The target was a beta-glucanase from a bacterium of the PVC group, possibly one domain of the full protein: MKNLFLLTLLCSCFACPASHGDEINTEKKLDFGDYTSETITGKAWESYNAKKYDDAITFAKTCIKMFEKEAIEMQKSLKEPVDSSDRDAVSSKWALNDVGTCYFVLGQALEAQDKGPEAMKAYKKLVKTVPFAQCWDPQGWFWKPVDAAKKQIKKLEFEALDSDDVKKSQ

The starting binder was a 113-residue nanobody (VHH): EVQLVESGGGVVQPGGSLRLSCVASRIGYKLQAVAWYRQTPGNQRDWLATITSADITNYADSVKGRFTVSRDNAKNTVYLQMNSLRPEDTALYYCRDRGIPYWGQGTLVTVSS

The site of interest on the target comprised a loop from Gly33 to Thr36 and several helical stretches: Ser37 and Glu38; Met66, Phe67, Lys69, Glu70, Glu73 and Met74; and Asp88, Ser91, Ser92, Trp94 and Asp98. Residues are numbered sequentially along each chain, not by an antibody scheme.

Every structure and every effect on binding described here was computed, and none was measured. A script chose the edits, making each mutant from the incumbent, the best design up to that point. The first incumbent was the starting nanobody, which the calculation could not place reliably on the target.

## Mutant 1: Gly99Arg

Gly99Arg, in the binder's CDR3, was disfavored by the calculation. A long, positive side chain replaced a residue with none, but neither version docked convincingly, so no contact explained the drop.

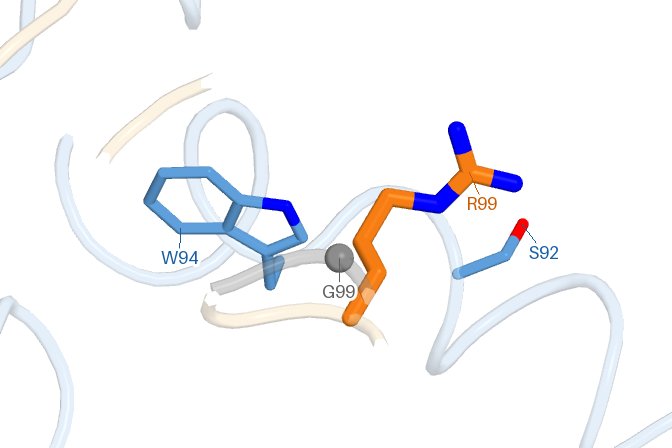
Gly99Arg near the target's Ser92 and Trp94, with the old side chain gray, the new one orange and target residues blue, as in all the close-ups. Throughout, dashed lines are the polar contacts of just the one model drawn; only those that persist from model to model count as bonds in the text.

## Mutant 2: Ala33Arg+Ile56Glu

Ala33Arg+Ile56Glu ranked lower than the starting design. The edits put a positive charge in CDR1 and a negative one in CDR2. The pose remained uncertain, and their effects could not be separated.

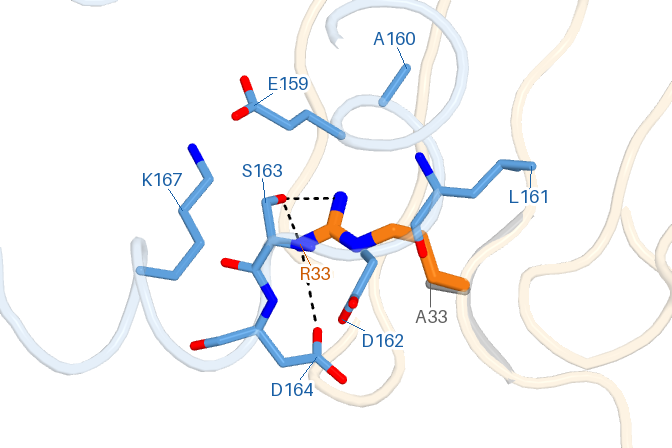
Ala33Arg near target residues Glu159 to Asp164 and Lys167, with the old binder laid onto the new pose.

## Mutant 3: Ala33His

Ala33His was expected to hurt binding. Histidine offered CDR1 a flat ring that can both stack and hydrogen-bond, yet this mutant found no dependable position on the target.

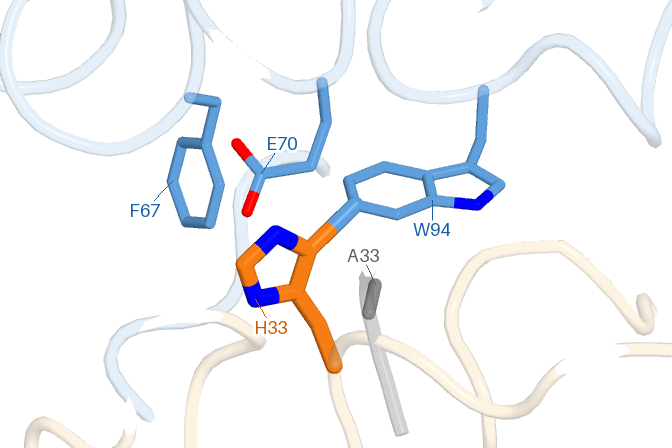
Ala33His with the target's Phe67, Glu70 and Trp94.

## Mutant 4: Asn58Tyr

The calculation disfavored Asn58Tyr. Swapping a small amide in CDR2 for a broad aromatic ring left the docking unresolved, with no trustworthy contacts to interpret.

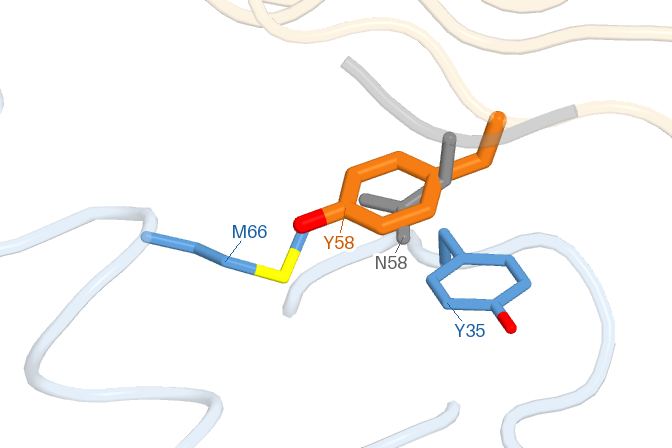
Asn58Tyr beside the target's Tyr35 and Met66.

## Mutant 5: Gln32Asp+Thr52Tyr

Gln32Asp+Thr52Tyr ranked below the incumbent. CDR1 gained a short acid and CDR2 a bulky ring, but the placement was still unreliable and neither edit could be singled out.

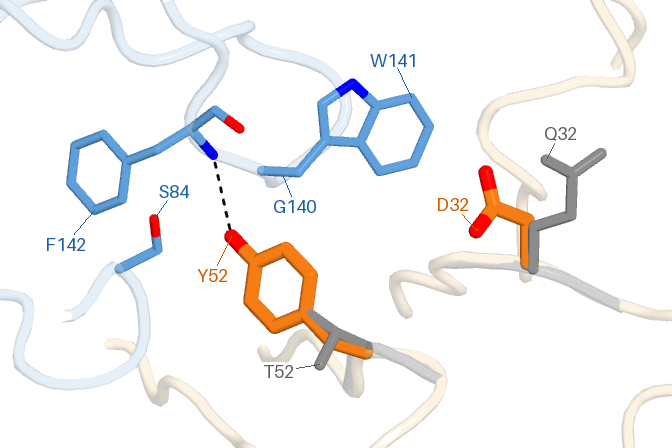
Thr52Tyr and Gln32Asp with the target's Ser84, Gly140, Trp141 and Phe142, the old binder laid onto the new pose.

## Mutant 6: Thr50Trp

Thr50Trp was expected to weaken binding. It exchanged a small hydroxyl-bearing residue in CDR2 for the largest side chain of all, without producing a credible pose.

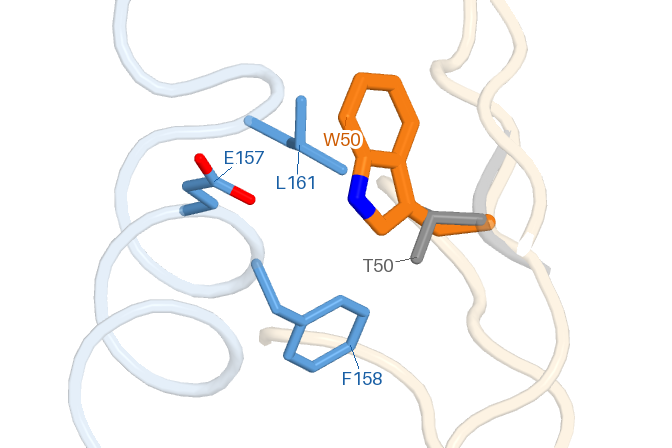
Thr50Trp near the target's Glu157, Phe158 and Leu161, with the old binder laid onto the new pose.

## Mutant 7: Thr52Val

Thr52Val also ranked lower. Valine kept threonine's branched shape in CDR2 while removing its hydroxyl. With the binder's position still in doubt, the reason was unclear.

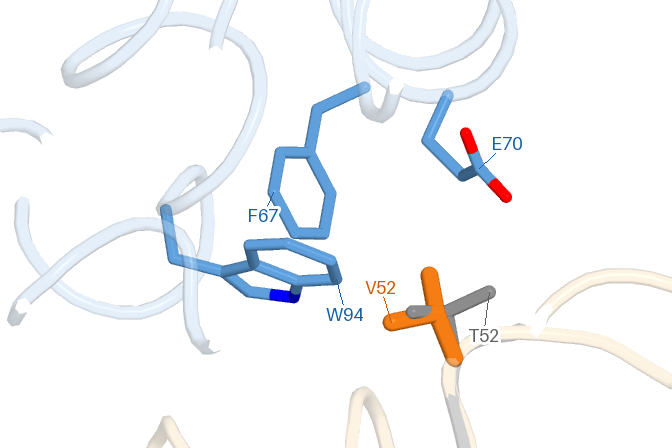
Thr52Val with the target's Phe67, Glu70 and Trp94, the old binder laid onto the new pose.

## Mutant 8: Ser53Asp

Ser53Asp, in CDR2, was disfavored. An added negative charge might be unwelcome near an acid-rich site, but no pose was firm enough to support that inference. The starting nanobody remained the incumbent.

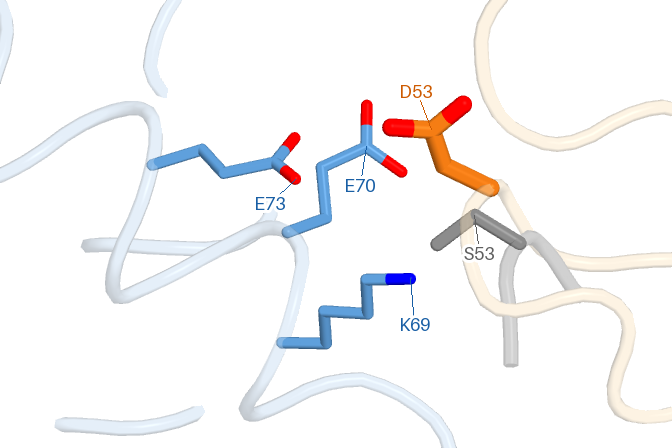
Ser53Asp near the target's Lys69, Glu70 and Glu73.

## Mutant 9: Ala33His+Asn58Tyr

Ala33His+Asn58Tyr was favored by the calculation and became the incumbent. The binder now had a well-defined pose. Its His33 hydrogen-bonded to the backbone of the target's Tyr35 and nestled against Thr36, Phe67 and Trp94, while its Tyr58 lay against the target's Tyr35 and Met66.

Each edit had ranked lower alone, so the gain belonged to the pair. Plausibly, two rings meeting neighboring hydrophobic patches fixed an orientation that neither could hold by itself.

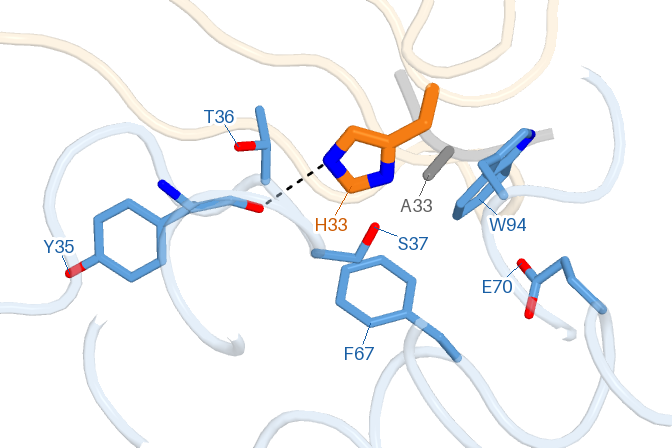
Ala33His among the target's Tyr35, Thr36, Ser37, Phe67, Glu70 and Trp94.

## Mutant 10: Gln32Ile+Thr50His

Gln32Ile+Thr50His ranked far lower. In the incumbent, the binder's Gln32 touched and hydrogen-bonded to the target's Trp94, and its Thr50 bonded to the backbone of the target's Asp34. The mutant lost its defined pose. Isoleucine has no side-chain hydrogen bond to offer, and histidine may have been too large for threonine's place, so either could have been responsible.

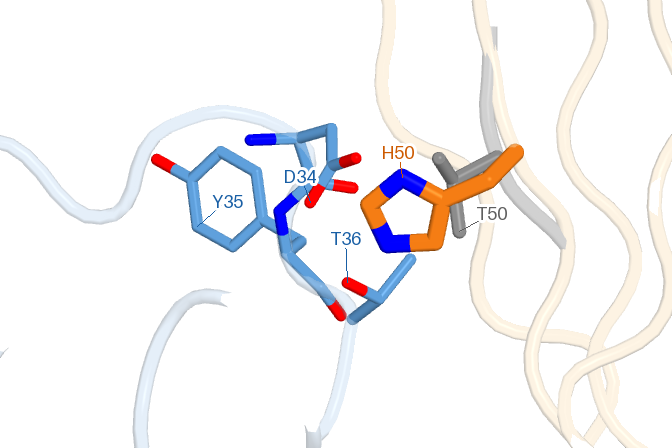
Thr50His beside the target's Asp34, Tyr35 and Thr36, with the mutant laid onto the earlier design's pose.

## Mutant 11: Ser53Gly+Gly99Phe

The calculation strongly disfavored Ser53Gly+Gly99Phe. The binder's Ser53 had rested against the target's Glu70 and hydrogen-bonded to it, while its Gly99 had just grazed Ser91, Ser92 and Trp94. The edits removed a hydroxyl at one spot and added bulk at the other. The docking became unreliable, though the two effects could not be told apart.

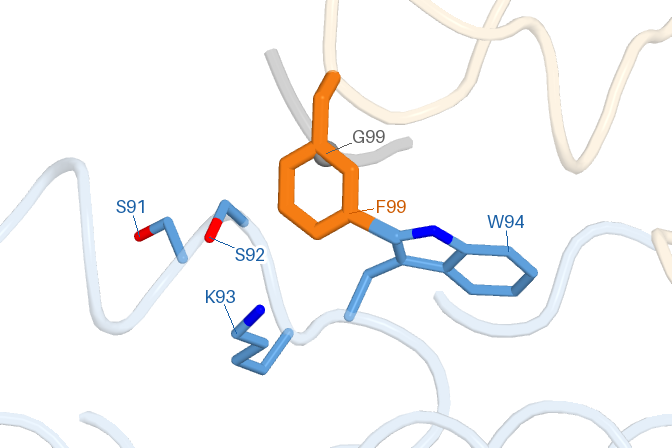
Gly99Phe with the target's Ser91, Ser92, Lys93 and Trp94.

## Mutant 12: Gly99Arg

Gly99Arg, now made in the His33 and Tyr58 background, was expected to hurt binding badly. Glycine's light contact with the target's Ser91, Ser92 and Trp94 gave way to no settled pose at all. CDR3 may have had little room there, or needed glycine's backbone flexibility. Either reading would fit both the arginine and phenylalanine results.

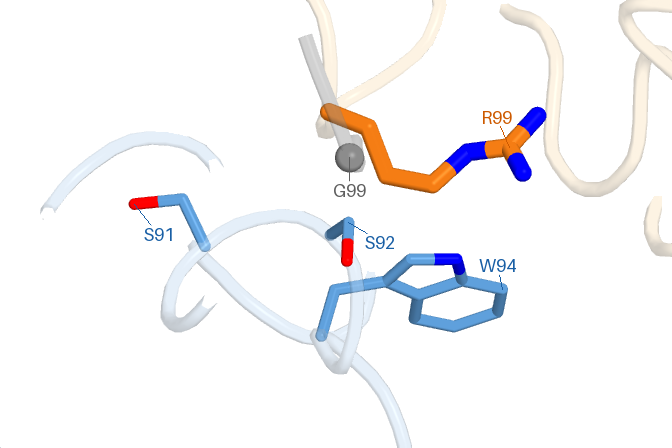
Gly99Arg next to the target's Ser91, Ser92 and Trp94.

## Mutant 13: Tyr58Glu+Pro101Asn

Tyr58Glu+Pro101Asn fell far down the ranking. The binder's Tyr58 had covered the target's Tyr35 and Met66, and its Pro101 had leaned on Ser91. Afterward the binder could not be placed with confidence. Glutamate would be a poor partner for that hydrophobic patch, but losing proline's rigidity in CDR3 could also have mattered.

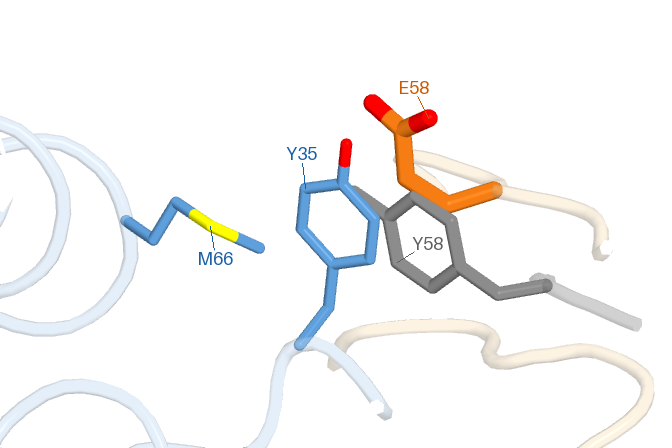
Tyr58Glu beside the target's Tyr35 and Met66.

## Mutant 14: His33Arg

His33Arg was heavily disfavored. The histidine had fitted among the target's Thr36, Phe67 and Trp94 while bonding to the Tyr35 backbone, and with arginine the pose dissolved. This partly aromatic niche probably suited a compact ring better than a long, charged chain. The design from mutant 9 remained the incumbent.

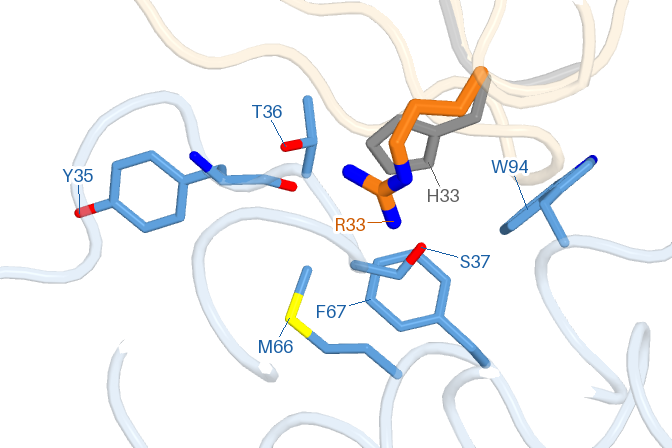
His33Arg with the target's Tyr35, Thr36, Ser37, Met66, Phe67 and Trp94, the mutant laid onto the earlier design's pose.

## Mutant 15: Thr52Arg

Thr52Arg ranked higher and was carried forward. Threonine had made no consistent contact, whereas arginine lay along the target's Met66 and hydrogen-bonded to its backbone. Reach combined with a hydrogen-bond donor likely helped, although the earlier valine and tyrosine were tried in an undocked background and made imperfect comparisons.

The gain came despite two losses. The binder's His33 gave up its bond to the target's Tyr35 backbone, and Ser53 no longer nestled against Glu70, though it kept its hydrogen bond.

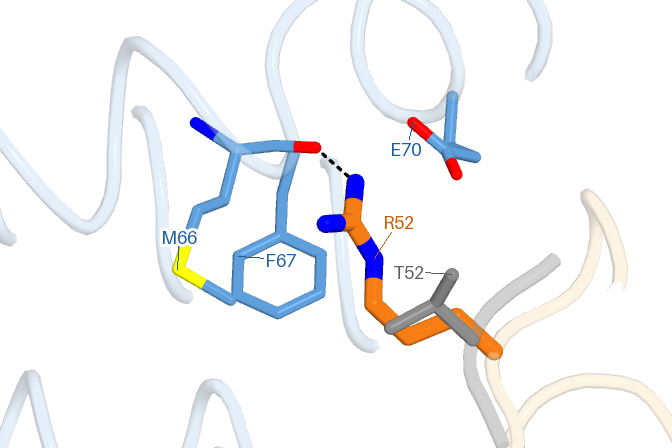
Thr52Arg with the target's Met66, Phe67 and Glu70.

## Mutant 16: Ser53Arg

Ser53Arg was expected to help binding, and it joined the incumbent. Serine's hydrogen bond to the target's Glu70 was replaced by an arginine that ran alongside Glu70 and formed a salt bridge with Glu73. A long, positive side chain seemed to complement this acidic helix face, consistent with the lower ranking of aspartate here and of the pair containing glycine.

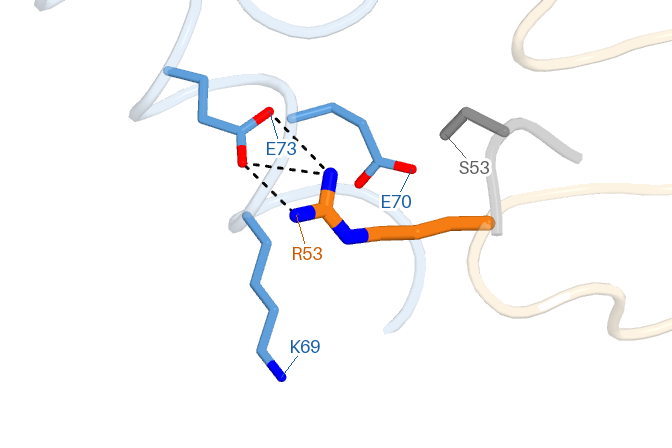
Ser53Arg with the target's Lys69, Glu70 and Glu73.

## Mutant 17: Tyr29Arg

The calculation favored Tyr29Arg, and this CDR1 edit was kept. Tyrosine had no lasting contact, and arginine only brushed the target's Ser92, which hardly explained the gain. Nearby, the binder's Gln32 regained its hydrogen bond to the target's Trp94, and His33 formed one to the Ser37 backbone. The benefit may therefore have been indirect, through a better-seated loop.

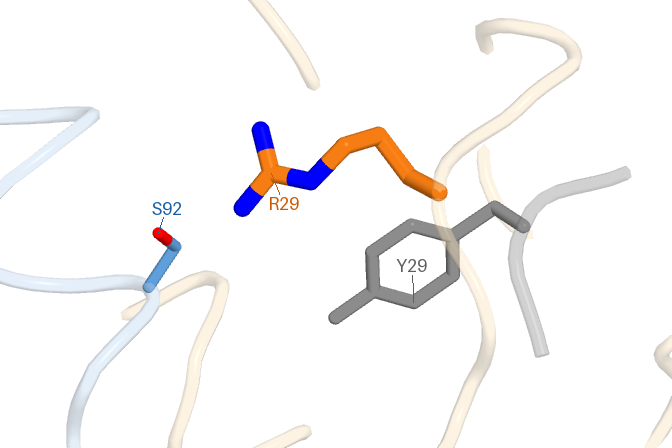
Tyr29Arg near the target's Ser92.

## What the target wanted

The best design carried Tyr29Arg+Ala33His+Thr52Arg+Ser53Arg+Asn58Tyr and ranked far above the start, with a confidently predicted interface: EVQLVESGGGVVQPGGSLRLSCVASRIGRKLQHVAWYRQTPGNQRDWLATIRRADITYYADSVKGRFTVSRDNAKNTVYLQMNSLRPEDTALYYCRDRGIPYWGQGTLVTVSS

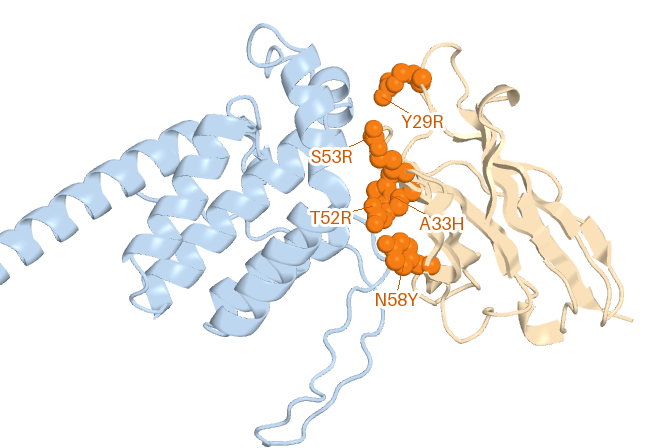
The whole final complex, with the target pale blue, the binder pale orange and side chains that differ from the start as orange spheres.

The predictions favored a pair of rings as the foundation: histidine at binder position 33, against the target's Thr36, Phe67 and Trp94, and tyrosine at 58, against Tyr35 and Met66. Beside them, they favored arginines at 52, reaching Met66 and Phe67, and at 53, pairing with Glu73. Arginine at 29 was also preferred, though it contributed little direct contact.

Unchanged residues carried the rest of the modelled interface. The binder's Gln32 hydrogen-bonded to the target's Trp94. Its Thr50 and framework Tyr37 bonded to Asp34, while framework Trp47 lay against Asp34 and Tyr35. In CDR3, Arg96 and Arg98 formed salt bridges with the target's Glu38, and Arg98 also paired with Asp98 and touched Trp94. The binder's Pro101 rested on Ser91, and its Tyr102 hydrogen-bonded to Asp88. Several of these positions were never varied, so their importance was inferred from contacts alone.

The calculation argued against arginine at binder position 33, a large side chain at 99 and an acid at 53. Less certainly, since those edits came in pairs or without a firm pose, it also argued against bulk at 50, an acid at 58 and replacing Gln32 or Pro101. Overall, the predictions favored rings on the target's hydrophobic patches, hydrogen-bond partners for its exposed backbone, and positive charge where a side chain had room to reach its acids.